Scientist: The target is the Acetobacter protein annotated as twin-arginine translocation pathway signal: MRSINRRDAFTALGATALAGIAAAGFAKPETQTAAPVAKPEGHSPIIKARDDYFSARADIERIRGEPAAVPSHPDHADYEKRNLTACEKMWNSVGFLAHTAAKNLHDLKAKADVANLEFPEYCDAFVMDASSDEVQLAISVIADLVRLCPPVALDGYKKPSSLFS

The starting nanobody, numbered sequentially along its chain, is: ELQLVESGGGLVQAGGSLTVSCAASGSISRFFIMGWSRQAPGKERELVAEINRYGSTNYADTVKGRFTISRDNAKNTLYLQMNSLKPEDTAMYYCAASPDRPLRLNEYAYWGQGTQVTVSG

This is the structural model for those sequences.
């Protein structure tokens, strides 16, 4: 049954998802020394959460295509359990990434891969809300980037010395 | 296994108010989004209001300012407070929920059986 497209039924606010709301401090980060070299630790919680997110997203796509997705199907109750489990895994991954600081640029890239999917979809559907995990993940990626990356070379930038003249 | 049961429908005069409720058989905190739709006789079902797990809401233009959706996770209940009711609000009202964010081609995964709201006058 195709019914109402959710976006068509509601006024969508623009995706002015706002770097300004992500008012991450641009305080000078502490010196960081390491380029993000892939280490085969296999235990990074951020890498695991990224992998769990994409695994869950793939599972949801597959599960929705099953005959059991139809409510009258005899295995529909099992479908519902598997679908709920996959959705919870996906959300929990987004929440974890949103509230866990990246330790290195490899972790930051993993968070950004998820943010690049979730942030635009959320802002396209809802008024941007700083309490949502999808928005907080984008804010967290920006904050991590500022902290982990070297300062931008500012060869053309001049301190406003006229304030002292 | 997961069930949504609406209640609180009834007959009300135009200009009146009514609250419909939707009780879930399990924790509603497991749903990313819940909403209300309605279907008037001879019309297609339409989304009326939705609320996500963070409390952010959307309303159809035809009800904006008159209807308020809310959810109470402790009671596993979704509410729709309907004020300034009009005869055109007469419909079967359905509770809906989804554990993920619906894609534009997908609908809510779970639906209740509906509660009738009839606005006379």
């Amino acid at each position: 049954m195709r019914s109402i497209n959710r976006r068509d039924a509601f006024t969508a606010l623009g995706a002015t998802a706002l770097a300004g709301i992500a008012a991450a401090g641009f305080a000078k980060p502490e010196t960081q020394t390491a380029a993000p070299v892939a280490k085969p630790e296999g235990h990074s919680p951020i890498i695991k959460a990224r992998d769990d997110y994409f695994s869950a997203r793939a599972d949801i796509e597959r599960i929705r295509g099953e005959p059991a997705a139809v409510p009258s199907h005899p295995d529909h109750a099992d479908y519902e359990k598997r679908n709920l489990t996959a959705c919870e895994k996906m959300w929990n991954s987004v929440g974890f990434l949103a509230h866990t600081a990246a330790k290195n640029l490899h972790d930051l890239k993993a968070k950004a891969d998820v943010a690049n999917l979730e942030f635009p979809e959320y802002c396209d559907a809802f008024v941007m809300d700083a309490s949502s995990d999808e928005v907080q993940l984008a804010i967290s990626v920006i904050a991590d980037l500022v902290r982990l990356c070297p300062p931008v070379a500012l060869d053309g930038y001049k301190k406003p010395s006229s304030l002292f003249s | 296994e997961l069930q949504l049961v609406e209640s609180g429908g009834g007959l009300v005069q135009a200009g009146g108010s009514l609250t419909v409720s939707c009780a879930a058989s399990g924790s509603i905190s497991r749903f990313f989004i819940m909403g209300w739709s309605r279907q008037a006789p001879g019309k297609e079902r339409e989304l009326v209001a939705e609320i996500n797990r963070y409390g952010s809401t959307n309303y159809a233009d035809t009800v904006k300012g008159r209807f308020t959706i809310s959810r109470d996770n402790a009671k596993n209940t979704l509410y729709l407070q309907m004020n300034s009711l009009k005869p055109e609000d007469t419909a079967m009202y359905y509770c809906a929920a989804s554990p993920d964010r619906p894609l534009r081609l997908n609908e809510y995964a779970y639906w209740g059986q509906g509660t009738q709201v009839t606005v006379s006058g």

Colleague: All structures and outcomes here are computed predictions, untested by experiment.

Scientist: The first trial is Y54->F in the binder's CDR2. The tyrosine lies against target Y122 and S131 through E134, hydrogen bonding to E134 and the D133 backbone. Which way does binding move?

Colleague: Predicted binding deteriorates sharply, and the nanobody has no reliable placement. Phenylalanine lacks only the hydroxyl, so that group's hydrogen bonds probably help anchor the loop. The starting design stays the parent.

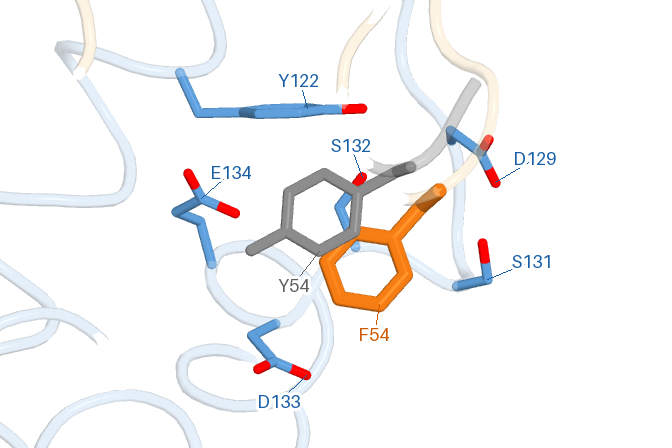
Y54->F near target Y122, D133 and E134, with the old side chain gray, the new one orange and target residues blue. Here and below, any dashes link polar atoms that lie close in one sampled model; only those that persist from model to model count as bonds in the text.

Scientist: In CDR2, R53 rests on target W91, and S56 on target F126. Would R53->Y + S56->T be a step backward?

Colleague: Yes, predicted binding worsens greatly, with no trustworthy pose to inspect. Losing a positive charge near an acidic surface may hurt, but the two changes can't be separated.

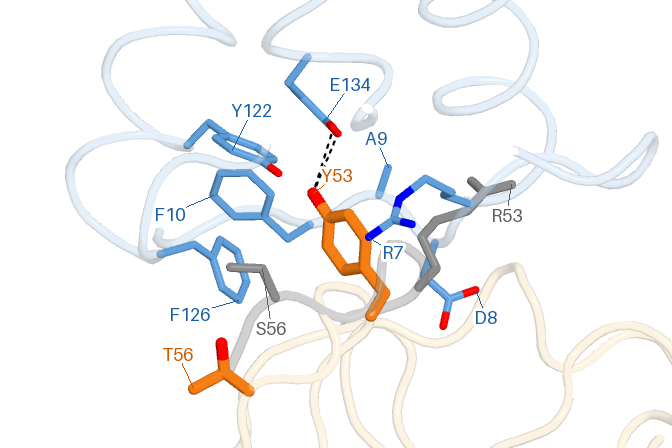
R53->Y + S56->T, with target residues including F10, Y122, F126 and E134.

Scientist: R30->A + S56->V alters that serine along with CDR1's R30, which touches target L84 and forms a salt bridge with E88. Stronger binder, weaker binder or no change?

Colleague: Weaker, in the prediction, and its position on the target is uncertain. Alanine cannot form the salt bridge, though the valine may also contribute.

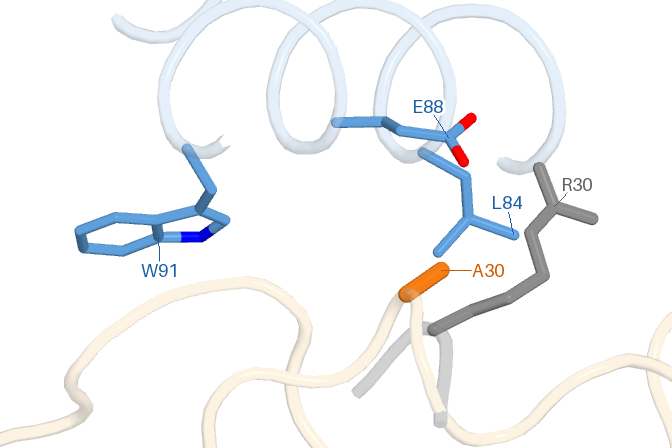
R30->A, with target L84, E88 and W91.

Scientist: F32 in CDR1 sits against the target's aromatic W91, Y122 and F126, while P102 in CDR3 just grazes target R6. What does F32->M + P102->E do?

Colleague: Modelled binding deteriorates, and no clear arrangement emerges. Methionine may fit among those rings less well, or replacing proline may loosen CDR3.

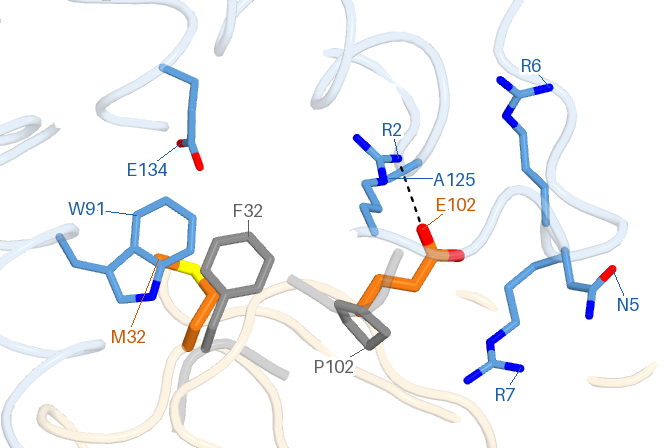
F32->M + P102->E, with target residues including R6, W91 and E134.

Scientist: N58 in CDR2 hydrogen bonds to the backbone of target A125, and N106 in CDR3 brushes target R64. Is N58->H + N106->P a setback?

Colleague: Yes, binding is expected to worsen. Without a dependable pose, I can only suggest that histidine misses the hydrogen bond or proline distorts its loop.

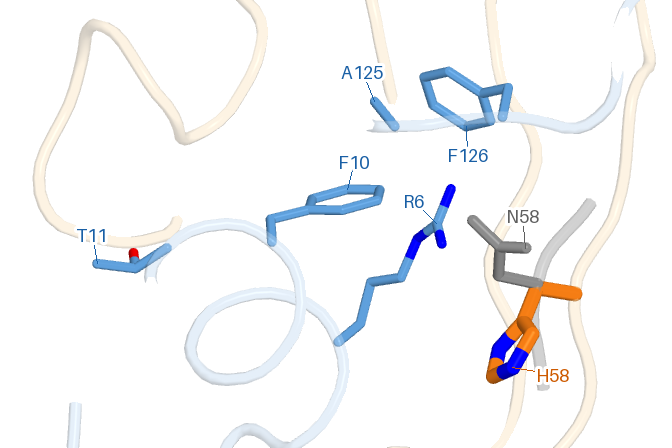
N58->H, with target residues including R6, A125 and F126.

Scientist: How would you classify R30->G alone, replacing the arginine that meets target L84 and E88: stronger, weaker or unchanged?

Colleague: A weaker binder, as computed, with no settled placement. This time the loss traces to position 30. Glycine gives up both charge and packing, and may make CDR1 more flexible.

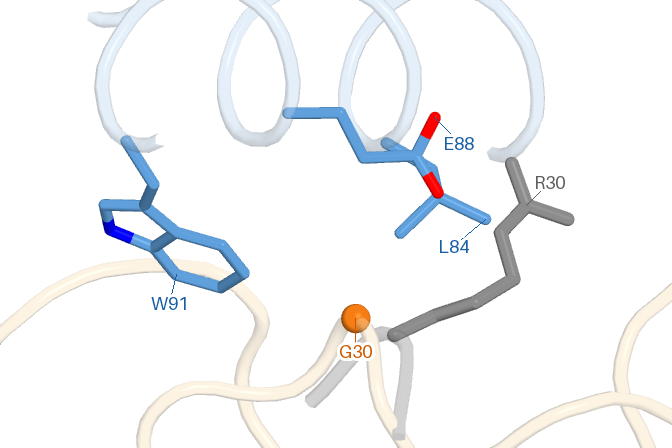
R30->G, with target L84, E88 and W91.

Scientist: In CDR3, L103 only skims target E61 and R64, and R104 has no lasting target contact. Where does L103->K + R104->H take binding?

Colleague: Upward: predicted binding improves, and this becomes the parent. Neither new residue holds a steady contact. Elsewhere, binder N58 gains packing against target F126, while binder F32 loses it. The contacts don't clearly explain the gain.

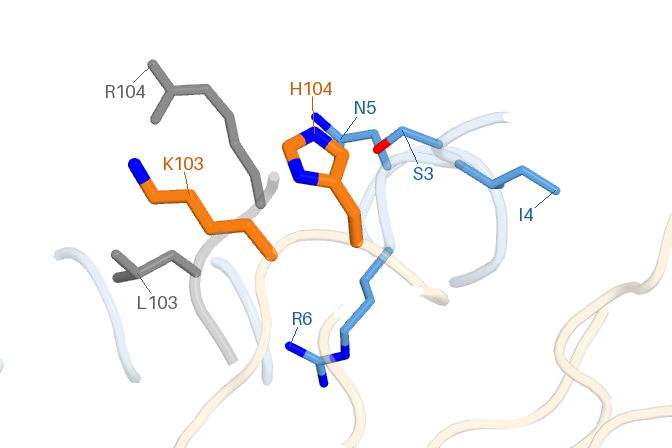
L103->K + R104->H, with the old binder laid onto the new pose and target S3, I4, N5 and R6 drawn.

Scientist: S29 in CDR1 has no consistent contact with the target. Would S29->I set the binder back?

Colleague: Yes, by a wide margin in the prediction, and the pose becomes unreliable. No lost contact accounts for that. Perhaps a larger hydrophobic side chain disturbs the shape of CDR1.

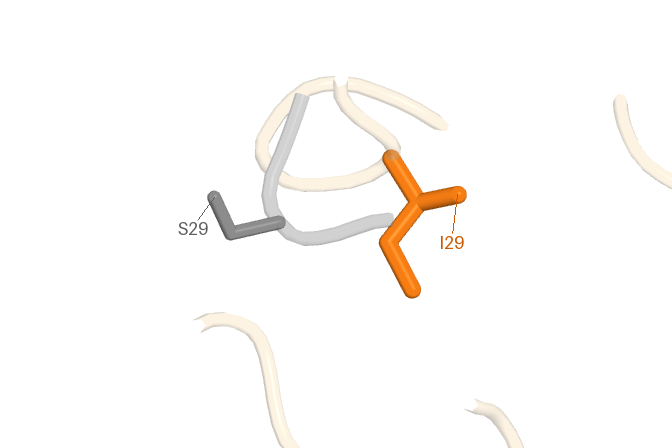
S29->I, with no target residue close enough to be drawn.

Scientist: In this parent, the binder's P102 makes no steady target contact either. Is P102->L stronger, weaker or the same?

Colleague: About the same in predicted binding, so the parent stays. Leucine also finds no regular partner, which may be why it matters little. Binder W111 picks up target M1, while binder R101 loses its packing against target E121.

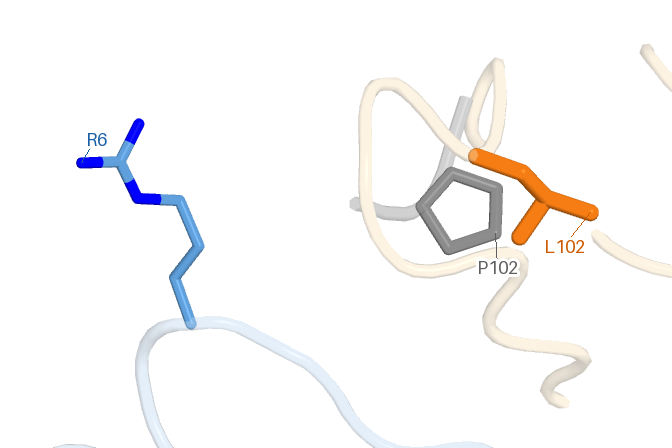
P102->L, with target R6.

Scientist: Binder F32 now touches target W91 and Y122, and binder S56 lies on target F126 and hydrogen bonds to D129. What is the direction for F32->P + S56->H?

Colleague: Steeply downward in the prediction, with no credible docking arrangement. Proline removes an aromatic ring and constrains the backbone, while histidine may crowd target F126. Either could be responsible.

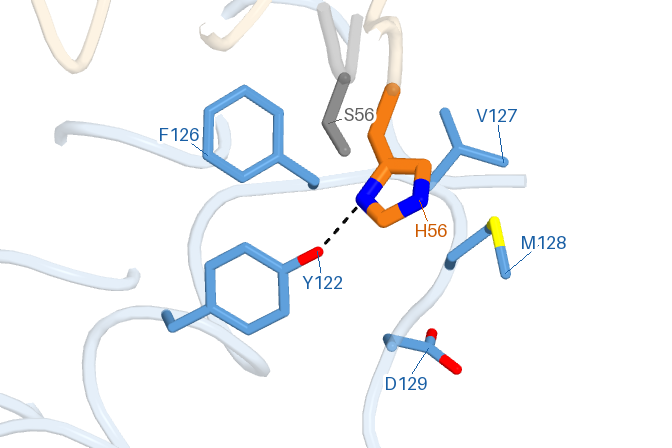
S56->H, with target residues including Y122, F126 and D129.

Scientist: I33->V shortens a CDR1 side chain that rests against target F126. Is that a step backward?

Colleague: No, a predicted step forward, and it becomes the parent. Valine only grazes F126, and the pose shifts. Binder E50 now packs against target F126 and binder R101 against target Y122, although binder E107 loses a salt bridge to target R64. Removing one carbon may let neighbouring residues settle onto the aromatic patch.

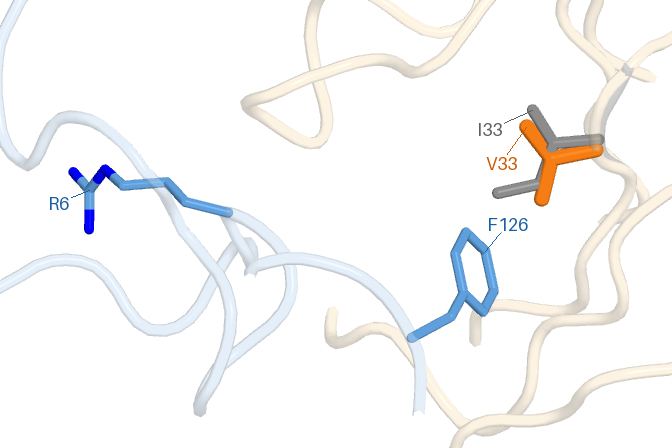
I33->V, with target R6 and F126.

Scientist: Binder R53 now has a salt bridge to target D133 as well as its contact with W91. Which bin does R53->W fall into: stronger, weaker or no change?

Colleague: Much weaker, as modelled, and it cannot be placed with confidence. Tryptophan, like the earlier tyrosine, puts a rigid, neutral ring where a flexible, charged side chain was. Either the shape or the lost charge could matter.

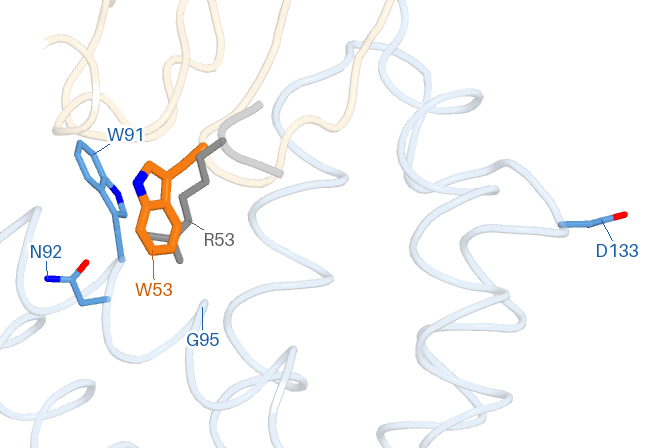
R53->W, with target W91, N92, G95 and D133.

Scientist: Binder S29 now lightly touches target W91, and binder H104 just reaches target R6. How does binding respond to S29->M + H104->V?

Colleague: It is predicted to deteriorate badly, leaving the pose unresolved. Such faint contacts explain little. The result echoes S29->I, suggesting that hydrophobic bulk is unwelcome there, but the valine could share the blame.

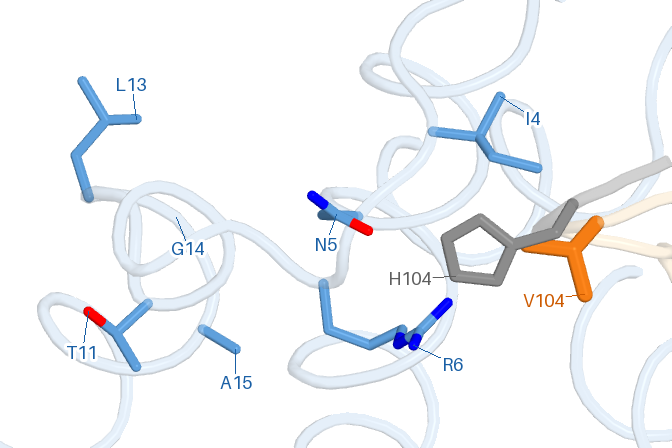
H104->V, with target residues including I4, N5 and R6.

Scientist: In CDR3, D100 forms a salt bridge with target R64 and touches C87. Its neighbour R101 pairs with target E118, E121 and E134 and lies along E121, Y122 and A125. Would D100->Y + R101->N lose ground?

Colleague: Yes, computed binding worsens greatly. In a shifted pose, the tyrosine still touches target C87, the asparagine hydrogen bonds to the target's E121 backbone, and binder F32 regains target F126. These apparently cannot replace the salt bridges lost at both positions.

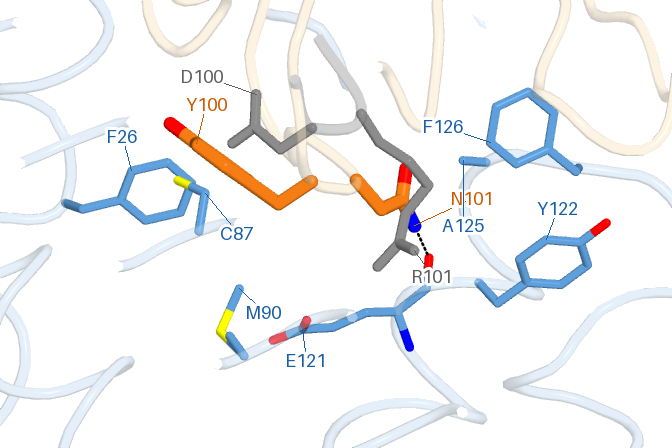
D100->Y + R101->N, with target residues including C87, E121, Y122 and F126.

Scientist: Binder F32 currently sits against target Y122 and E134, while binder S56 only brushes target Y122, F126 and V127. Is F32->Y + S56->A stronger, weaker or unchanged?

Colleague: Stronger, by prediction, and it is the new parent. The pose shifts, with tyrosine packing against target W91 and E134 and hydrogen bonding to E134, and alanine resting on target F126. Binder R53 loses target W91 and D133, and binder Y54 stops packing against E134 but keeps its hydrogen bond. A hydroxyl plausibly suits the carboxylate, and a methyl the aromatic ring, but neither change can take the credit alone.

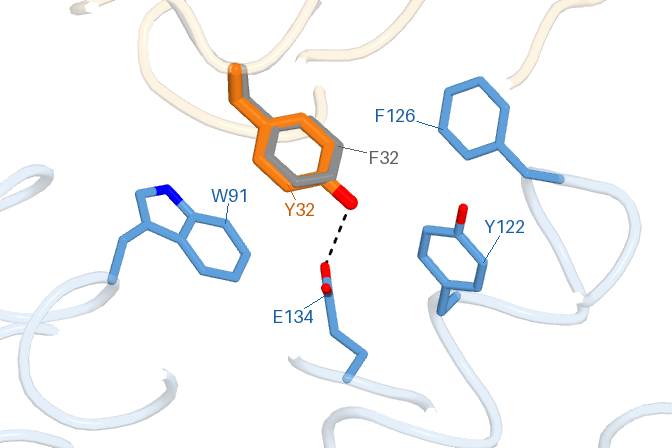
F32->Y, with target W91, Y122, F126 and E134.

Scientist: Binder D100 still meets target R64 and C87, and binder R101 bridges the three glutamates while touching target E121 and F126. Which way does D100->E + R101->G go?

Colleague: Downward: modelled binding deteriorates. Glutamate keeps the R64 salt bridge and C87 contact, but glycine merely skims target W91. As the pose shifts, binder N52 and Y54 lose their contacts with target Y122, and Y54 its hydrogen bond to target E134. Binder Y32 gains target F126, and framework R45 gains target M1 and I4. Losing the arginine's salt bridges is the likeliest cause, though that change isn't isolated.

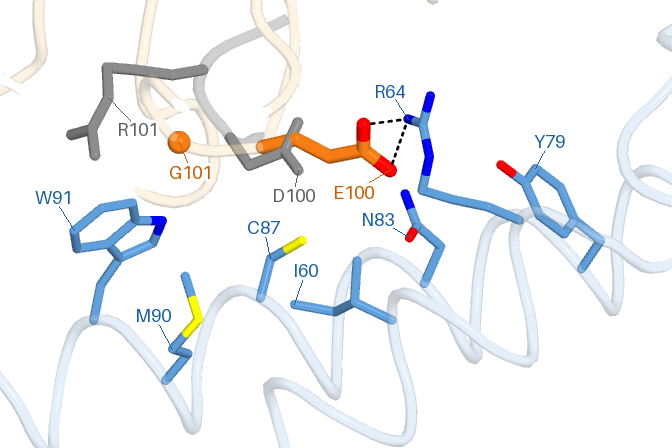
D100->E + R101->G, with target residues including R64, C87 and W91.

Scientist: Binder R30 still lies on target L84 and pairs with E88. Would R30->S be a step backward?

Colleague: Yes, predicted binding worsens, so the parent is kept. The pose moves, and serine scarcely reaches L84 and makes no salt bridge. Together with the alanine and glycine variants, this suggests the position needs length and positive charge.

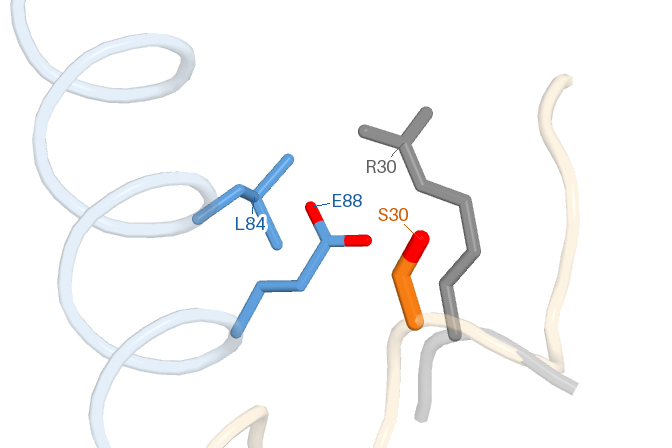
R30->S, with target L84 and E88.

Scientist: Which design is best overall?

Colleague: The one carrying I33->V + F32->Y + S56->A + L103->K + R104->H. It is predicted to bind far better than the start, with moderate confidence in its interface. Its sequence is: ELQLVESGGGLVQAGGSLTVSCAASGSISRFYVMGWSRQAPGKERELVAEINRYGATNYADTVKGRFTISRDNAKNTLYLQMNSLKPEDTAMYYCAASPDRPKHLNEYAYWGQGTQVTVSG

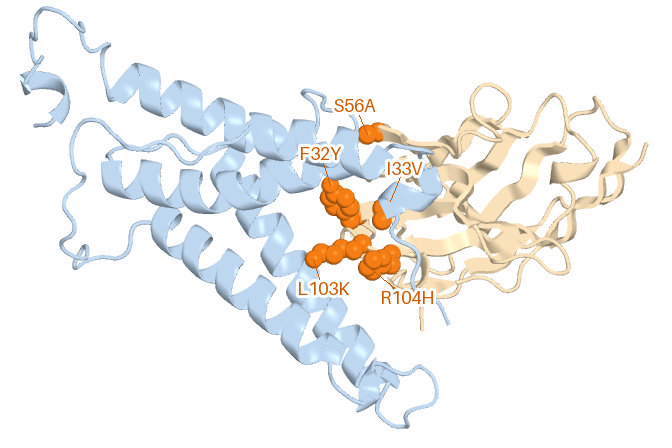
The final complex, with the target pale blue, the binder pale orange and side chains that differ from the start as orange spheres.

Scientist: So what does this target want from a binder?

Colleague: The predictions favor complementary charges around an aromatic patch. The binder's R30 pairs with target E88, its D100 with target R64, and its R101 with target E118, E121 and E134. They also favor tyrosines at binder positions 54 and 32, which offer rings for packing and hydroxyls for target E134. The evidence is most direct for R30 and Y54, each changed alone.

Beside target F126, small nonpolar side chains do well: valine at binder position 33 and, as part of a pair, alanine at 56. Binder N52, N58 and P99 add hydrogen bonds to target Y122, A125 and W91 respectively, and binder E50 pairs with target R6, though no trial isolates these. The binder's K103 and H104 are favored together for no clear structural reason.

The predictions argue against removing the binder's Y54 hydroxyl, shortening its arginines at 30 and 101, or placing aromatic rings at 53 or hydrophobic bulk at 29.